# Side-chain choices at an antibody interface with a galectin

The target was a galectin from Tetrapoda, with the sequence: MSKFEVRDLDIHKGQTMKIKGQIAGHAQGFSINLGKSSSDLGLHFNPRLNDSVIVCNSKKGDSWGSEERHNHMSFHKGSDIKFSVQLHGDKFEVKLPDGHEISFPNRHGYDKITYMSVEGDFKVTSFKYD

The starting antibody Fv, numbered sequentially along each chain, was: VH: QVQLQESGPGLVKPSETLSLTCTVSGFPISGSNWHWVRQAPGKGLEWLGVILERGAKIYNTPFTSRLTISVDTSKNQFSLKLSSVTAADTAVYYCAREEDGALAHWGQGTLVTVSS VL: EIVLTQSPDFQSVTPKEKVTITCRASQSVGSELHWYQQKPDQSPKLLIKHASERASGIPSRFSGSGSGTDFTLTINSLEAEDAATYYCQQSFSLLLTFGQGTKLEIK

In silico complex, binder last:
Amino acid sequence: MSKFEVRDLDIHKGQTMKIKGQIAGHAQGFSINLGKSSSDLGLHFNPRLNDSVIVCNSKKGDSWGSEERHNHMSFHKGSDIKFSVQLHGDKFEVKLPDGHEISFPNRHGYDKITYMSVEGDFKVTSFKYD
Amino acid sequence: QVQLQESGPGLVKPSETLSLTCTVSGFPISGSNWHWVRQAPGKGLEWLGVILERGAKIYNTPFTSRLTISVDTSKNQFSLKLSSVTAADTAVYYCAREEDGALAHWGQGTLVTVSS
Amino acid sequence: EIVLTQSPDFQSVTPKEKVTITCRASQSVGSELHWYQQKPDQSPKLLIKHASERASGIPSRFSGSGSGTDFTLTINSLEAEDAATYYCQQSFSLLLTFGQGTKLEIK
């Protein structure tokens, strides 16, 4: 099981994180998790490729919040993709590979992201933030 | 002319923490990505993890619970701690500097033996 | 998770011959494939970066080729000092992996 974790990130409000990677040809979905720890996530971003839906959520103390679902999908199995996430004061804004943007509220009021993980059938090849 | 040198105890008891330091000369540590790689006797190379120039850390999956990589900018050093060691952790440990994905500069390596 | 498989594991070669070592990746790594030479009791030394670019100071008898999943290291006219173990490594993923190694010996 491939799990990619980045610790001691220093991503502040207003900064944009750009992620590049490869979606496996057999992928059913993957998730990008941003927050303070594996138990405290401001954004769980979960493209479900077989369902053509992107599910977003938050987590606090290992308890999931309420899901938000988005039907626009531009992630495709077996493709090399890039997309970005920007932390605002009140929301996360995700720019999909085709340029479409979706938003998710910053429910926990984070002003800094110190943790990222990637789960599922997505191999991270680059990430950068400004 | 970048030079890297590993230092630390050559013998560690099982269940204890292996601790190594890489001293860097000829290049500021804050300007690059720095890796740890190990090689068990007679075996191949195994990547352990990296500290990125902006301070973020990425560890190879089997080591995420046991490995800590840190940096001391004032001494131009970065360090490795591997907890709960067993005989399987006996290896030569290398530090290395990355250039665009390739490990272009390597330390001389230091053998660490885990023995009861 | 990207597995790199080298062939052969071991090769005994005569000086002046051409030697070919292959590295096959379990998924495409683009051109993010690098080659190292490791002589006995020494640290690895970067030979080829990004599939085909010789590192500084590497003799021209060493060359690399390939992209995607299939890569080749060639030593055009083997010298005695080239007896070593050779490793490929990918950096397409931020989780770096190495091949298992290919040991060359001189007959």
């Amino acid at each position: 099981m491939s799990k990619f974790e980045v610790r001691d990130l220093d991503i502040h409000k207003g900064q944009t994180m750009k992620i590049k990677g490869q979606i496996a040809g057999h992928a059913q979905g993957f998730s990008i998790n941003l927050g303070k720890s594996s138990s405290d996530l401001g954004l769980h971003f979960n493209p479900r490729l077989n369902d053509s839906v992107i599910v977003c959520n938050s987590k606090k103390g290992d308890s999931w919040g309420s899901e938000e679902r988005h039907n626009h999908m531009s992630f495709h199995k077996g493709s090399d993709i890039k997309f970005s996430v920007q932390l605002h004061g009140d929301k996360f804004e995700v720019k999909l590979p085709d340029g479409h943007e979706i938003s998710f509220p910053n429910r926990h009021g984070y002003d800094k992201i110190t943790y990222m993980s990637v789960e599922g059938d997505f191999k991270v090849t680059s990430f950068k933030y400004d | 002319q970048v030079q890297l040198q590993e230092s630390g105890p050559g013998l560690v008891k099982p269940s204890e923490t292996l601790s190594l330091t890489c001293t860097v000369s000829g290049f500021p540590i804050s300007g690059s990505n720095w890796h740890w790689v190990r090689q068990a006797p007679g075996k191949g190379l195994e990547w352990l993890g990296v500290i990125l120039e902006r301070g973020a850390k990425i560890y190879n999956t089997p080591f995420t619970s046991r490995l800590t990589i840190s940096v001391d900018t004032s001494k131009n050093q970065f360090s490795l701690k591997l907890s709960s060691v067993t005989a399987a952790d006996t290896a030569v440990y290398y530090c290395a500097r990355e250039e665009d994905g390739a490990l272009a500069h390597w330390g001389q390596g230091t053998l660490v033996t885990v023995s009861s | 998770e990207i597995v790199l498989t080298q062939s052969p594991d071991f090769q005994s070669v005569t000086p002046k011959e051409k030697v070919t070592i292959t590295c096959r990746a379990s998924q495409s790594v683009g051109s993010e494939l690098h080659w190292y030479q490791q002589k006995p009791d020494q640290s690895p030394k970067l030979l080829i970066k990004h599939a085909s670019e010789r590192a500084s100071g590497i003799p021209s008898r060493f060359s690399g080729s390939g992209s995607g999943t299939d890569f080749t290291l060639t030593i055009n006219s083997l010298e005695a000092e080239d007896a070593a173990t050779y490793y490929c490594q990918q950096s397409f993923s931020l989780l770096l992996t190495f091949g298992q190694g290919t040991k060359l010996e001189i007959k």

All structures, and all judgments of whether a mutation strengthened, weakened or maintained binding, came from computation rather than measurement.

## CDR-H2 and CDR-L3 against the target's strands

The first candidate carried heavy-chain I58T, in CDR-H2, and computed binding went down sharply. The isoleucine had rested against target F4 and V6, whereas the threonine variant could not be placed on the target with confidence. Threonine is branched like isoleucine but is smaller and carries a hydroxyl, so it probably made a poor cover for this hydrophobic patch. The starting design remained the parent, the best design so far and the basis for the next candidate.

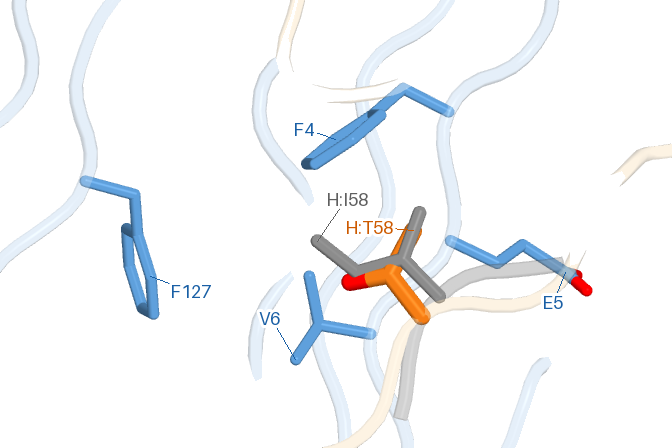
Heavy-chain I58T is shown with the old side chain in gray, the new one in orange, and target F4, E5, V6 and F127 in blue. Dashes in these pictures mark polar contacts in a single prediction; the description keeps to bonds found in a majority of the models.

Light-chain L94G, in CDR-L3, brought a large predicted loss. The leucine had touched target F4, T125, S126 and F127, while its backbone hydrogen-bonded to that of target V124. No reliable binding arrangement emerged with glycine. Removing the side chain likely left a hydrophobic surface uncovered and may also have loosened the loop that presented the backbone bond. The mutation was dropped.

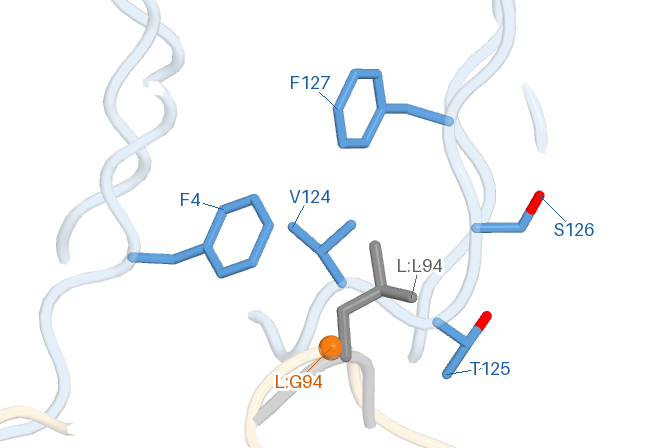
Light-chain L94G is overlaid on the parent's pose, beside target F4, V124, T125, S126 and F127.

With heavy-chain R54Y, in CDR-H2, predicted affinity fell steeply. The arginine had lain against target Y129 and hydrogen-bonded to its backbone, but the position of the tyrosine variant on the target was uncertain. A rigid aromatic ring may have been unable to reproduce the reach and bonding geometry of a flexible, positively charged side chain. The parent was kept.

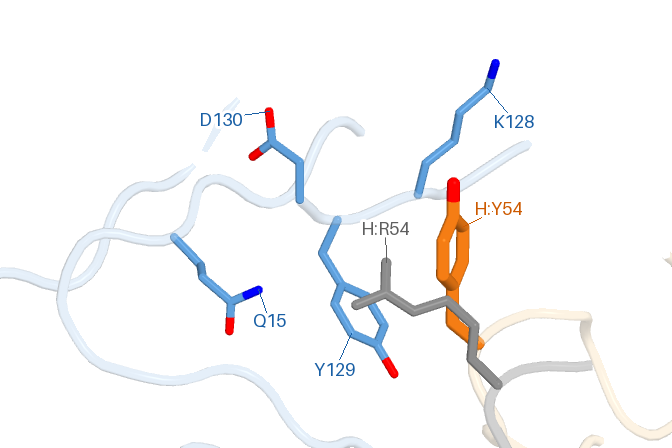
Heavy-chain R54Y appears with target Q15, K128, Y129 and D130.

Light-chain L94M was predicted to be beneficial. Methionine preserved the leucine's contacts with target F4, T125, S126 and F127, along with the backbone hydrogen bond to V124, and it now also packed against V124. Elsewhere, light-chain I2 came into contact with target K123. Together with the glycine result, this suggested that the site favored a substantial hydrophobic side chain, with unbranched methionine following the surface more closely than leucine. This candidate became the parent.

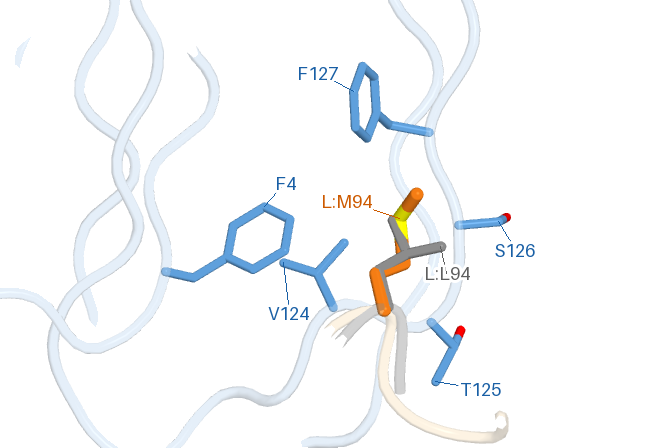
Light-chain L94M is drawn among target F4, V124, T125, S126 and F127.

## CDR-H2 along target residues 6 to 9

For heavy-chain A56Y, the predicted effect was strongly negative. The alanine had only grazed target V6, R7, D8 and L9. Tyrosine pressed against target V6, L9, F127 and Y129 and hydrogen-bonded to the F127 backbone. Heavy-chain T61 also gained a hydrogen bond to the backbone of target K3, and heavy-chain T64 met target E5.

However, heavy-chain L52 lost its contact with target F127, and light-chain I2 and Q27 no longer packed against target K123. The bulky ring may have made room for itself by shifting the rest of the interface, a reminder that new local contacts need not improve the overall fit. Alanine stayed.

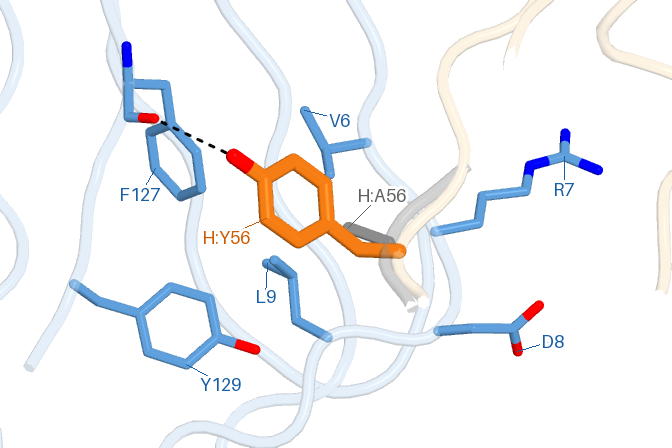
Heavy-chain A56Y is shown near target V6, R7, D8, L9, F127 and Y129.

Heavy-chain K57N sent computed binding far down. In the parent, the lysine lay against target D8 and formed a salt bridge with it, while its backbone hydrogen-bonded to that of target R7. The asparagine variant yielded no trustworthy model of the complex and was set aside. A neutral amide cannot form a salt bridge, but this candidate alone could not establish that as the cause.

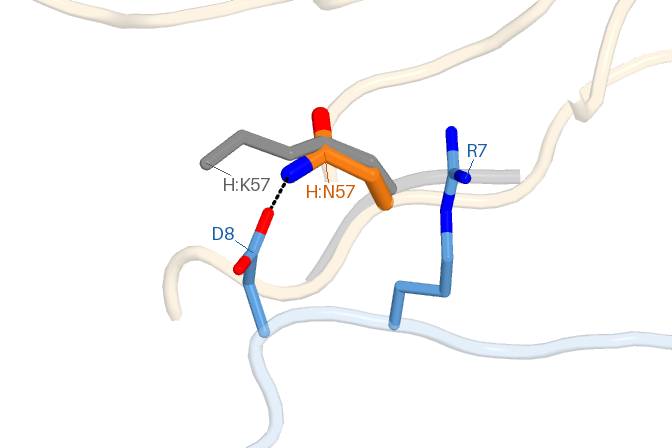
Heavy-chain K57N appears beside target R7 and D8.

At the same position, heavy-chain K57R was predicted to be highly deleterious. Although arginine retained the positive charge that had paired with target D8, this variant also lacked a dependable placement. Charge alone was evidently insufficient, and the broad guanidinium group may have fitted poorly beside the backbone pairing with target R7. The parent kept its lysine.

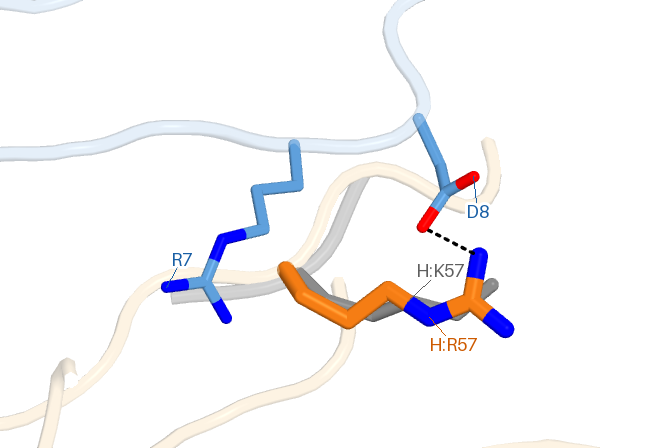
Heavy-chain K57R is drawn with target R7 and D8.

Heavy-chain Y59K lowered predicted affinity. The tyrosine had packed against target R7, whereas lysine put a positive charge close to that positively charged residue. The backbone hydrogen bond from heavy-chain framework residue T64 to R7 disappeared too. Aromatic rings are good partners for arginine, so the mutation probably exchanged favorable packing for repulsion. It was not carried forward.

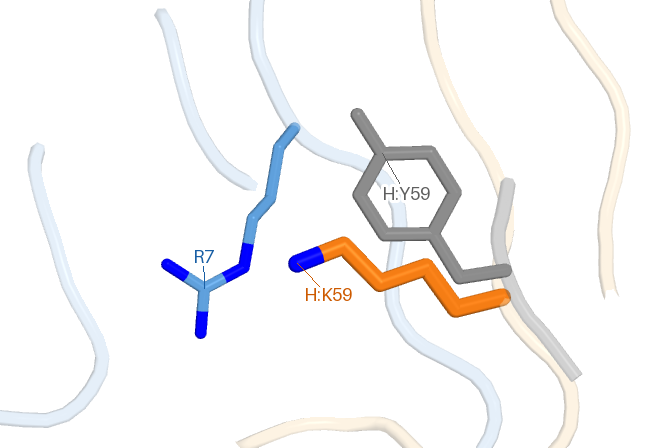
Heavy-chain Y59K is shown next to target R7.

The next candidate, heavy-chain K57T, left computed binding about the same. Threonine gave up the salt bridge and packing with target D8 but preserved the backbone pairing with target R7. It also hydrogen-bonded to D8 and made a further bond to the R7 backbone, which plausibly compensated.

The salt bridge therefore appeared dispensable, and lost charge could not by itself explain the asparagine result. Threonine's preference for extended backbones may have helped, though the contacts did not settle why asparagine and arginine fared so badly. With no clear gain, the parent retained heavy-chain K57.

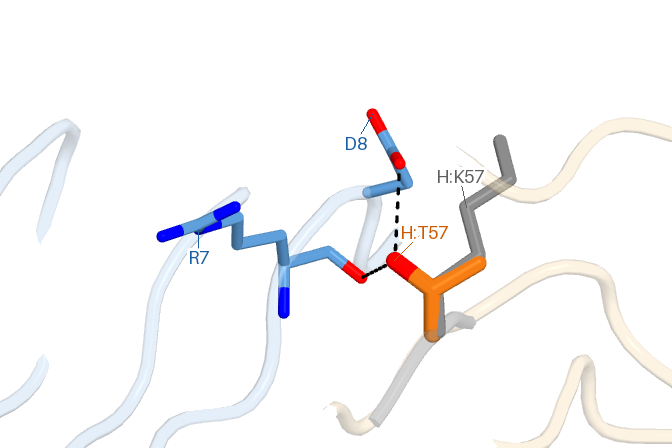
Heavy-chain K57T is pictured alongside target R7 and D8.

## CDR-L3 near target K123

Light-chain S93I produced a predicted gain. The serine had made only glancing contact with target V124, while isoleucine settled against target K123. Lysine has a long hydrocarbon stem beneath its charged tip, and that stem likely offered isoleucine a suitable surface. Light-chain I2 lost contact with K123, and light-chain F92 with target Q22, but the exchange was apparently worthwhile. The new parent carried light-chain S93I/L94M.

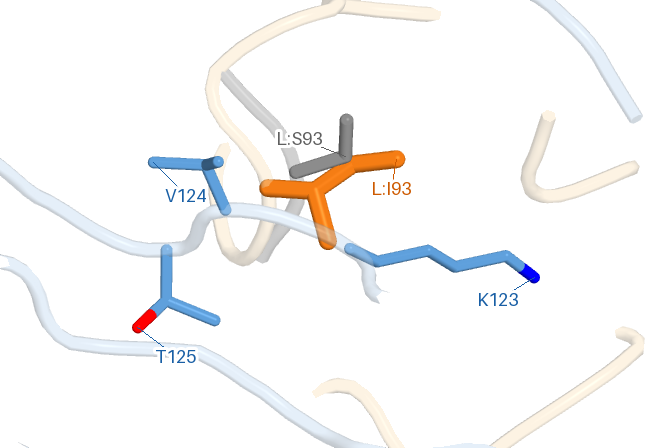
Light-chain S93I appears with target K123, V124 and T125.

## CDR-H1 and the neighboring part of CDR-H2

Heavy-chain S32A, in CDR-H1, was predicted to be roughly neutral. Neither serine nor alanine made sustained contact with the target, so removing the hydroxyl presumably took nothing important from the interface. The parent was unchanged.

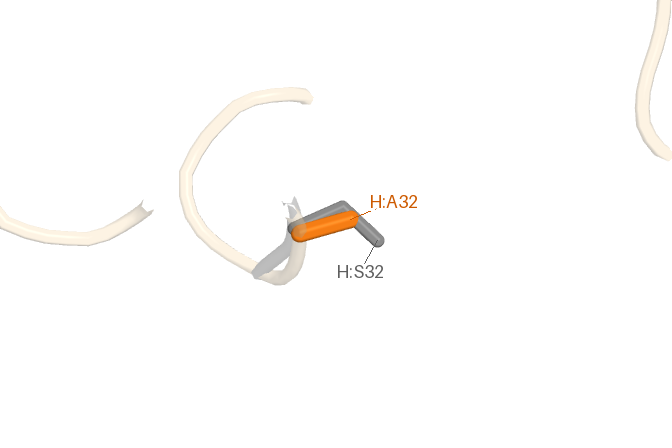
Heavy-chain S32A is shown with no target residue close enough to be drawn.

With heavy-chain R54K, in CDR-H2, predicted affinity rose. Lysine lay against target Y129 and hydrogen-bonded to its backbone just as arginine had, so the contacts did not explain the improvement. Taken with the tyrosine result, it suggested a preference for a flexible, positively charged donor, with lysine's compact tip perhaps easier to accommodate. Heavy-chain R54K joined light-chain S93I/L94M in the parent.

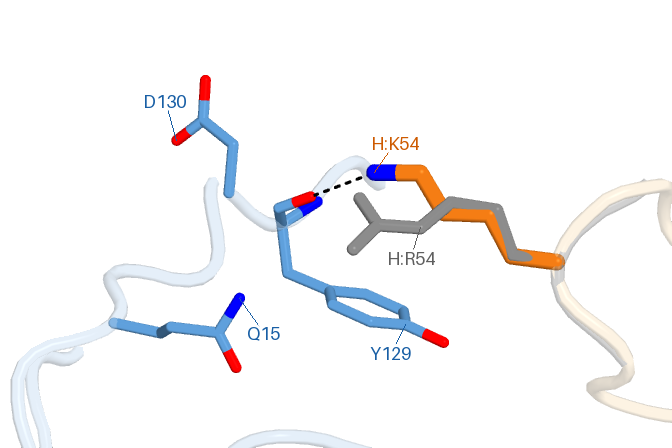
Heavy-chain R54K is drawn near target Q15, Y129 and D130.

Heavy-chain G31K, in CDR-H1, made no appreciable difference to computed binding. Despite the added length and charge, lysine had no persistent contact with the target, just as glycine had none. The position probably lay too far from the target for either to matter, and the mutation was not retained.

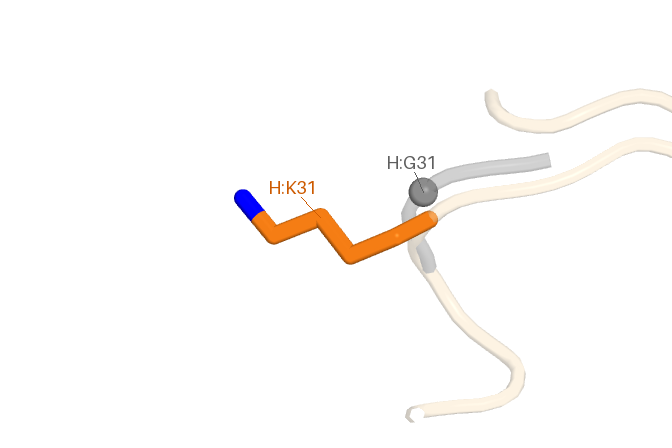
Heavy-chain G31K appears without target residues, none being near enough to draw.

## CDR-L1 beside target Q22 and K123

Light-chain Q27R had a negative predicted effect. In the parent, glutamine hydrogen-bonded to target Q22 and K123 and also rested against K123. Arginine kept a hydrogen bond to Q22 and packed against it, but replaced the favorable K123 contacts with a close approach between positive charges. As with heavy-chain Y59K, lost contacts and repulsion were the likely causes. Glutamine was retained.

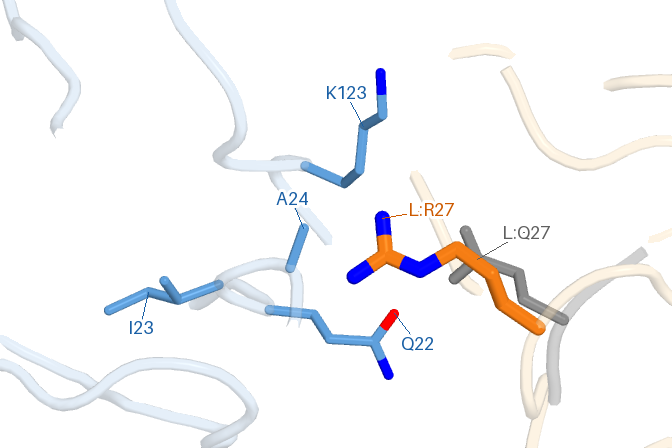
Light-chain Q27R is shown with target Q22, I23, A24 and K123.

## The interface as a whole

The best design combined heavy-chain R54K with light-chain S93I/L94M. Its computed binding was far better than that of the starting design, and its interface was modelled with confidence.

Its sequence was: VH: QVQLQESGPGLVKPSETLSLTCTVSGFPISGSNWHWVRQAPGKGLEWLGVILEKGAKIYNTPFTSRLTISVDTSKNQFSLKLSSVTAADTAVYYCAREEDGALAHWGQGTLVTVSS VL: EIVLTQSPDFQSVTPKEKVTITCRASQSVGSELHWYQQKPDQSPKLLIKHASERASGIPSRFSGSGSGTDFTLTINSLEAEDAATYYCQQSFIMLLTFGQGTKLEIK

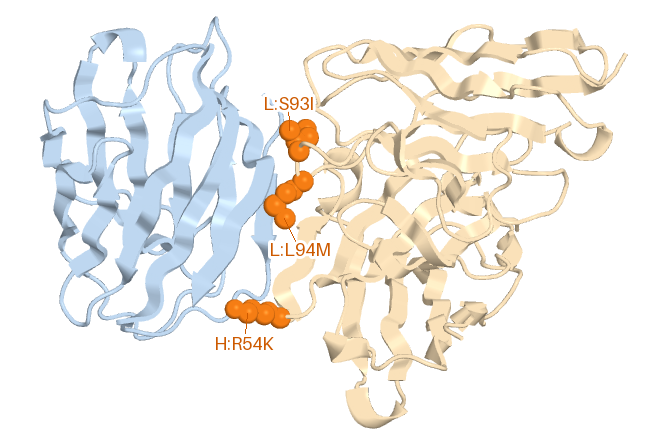
The whole final complex is shown with the target in pale blue, the binder in pale orange, and the side chains changed by heavy-chain R54K and light-chain S93I/L94M as orange spheres.

The predictions favored hydrophobic coverage of the target's strands, with heavy-chain I58 on target F4 and V6, heavy-chain L52 on F127, and light-chain L95 on F4. Methionine was the best residue tried at light-chain 94, where it spanned target F4 and V124 through F127. Beside it, light-chain I93 covered target K123 and light-chain F92 touched T125. Heavy-chain L52 and light-chain F92 and L95 were never mutated, so their roles rested on modelled contacts alone.

Around this patch, the favored design paired its backbone with the target's, from heavy-chain 57 to R7 and from light-chain 94 to V124. The preferred side chains were lysine at heavy-chain 54 for target Y129, lysine or threonine at heavy-chain 57 for D8, an aromatic ring at heavy-chain 59 for R7, and a neutral amide at light-chain 27 for Q22 and K123. The CDR-H1 substitutions mattered little.

The predictions disfavored a smaller, polar residue at heavy-chain 58, glycine at light-chain 94, bulky tyrosine at heavy-chain 54 or 56, and asparagine or arginine at heavy-chain 57. Near target R7 and K123, they favored uncharged side chains that could pack or hydrogen-bond over added positive charge.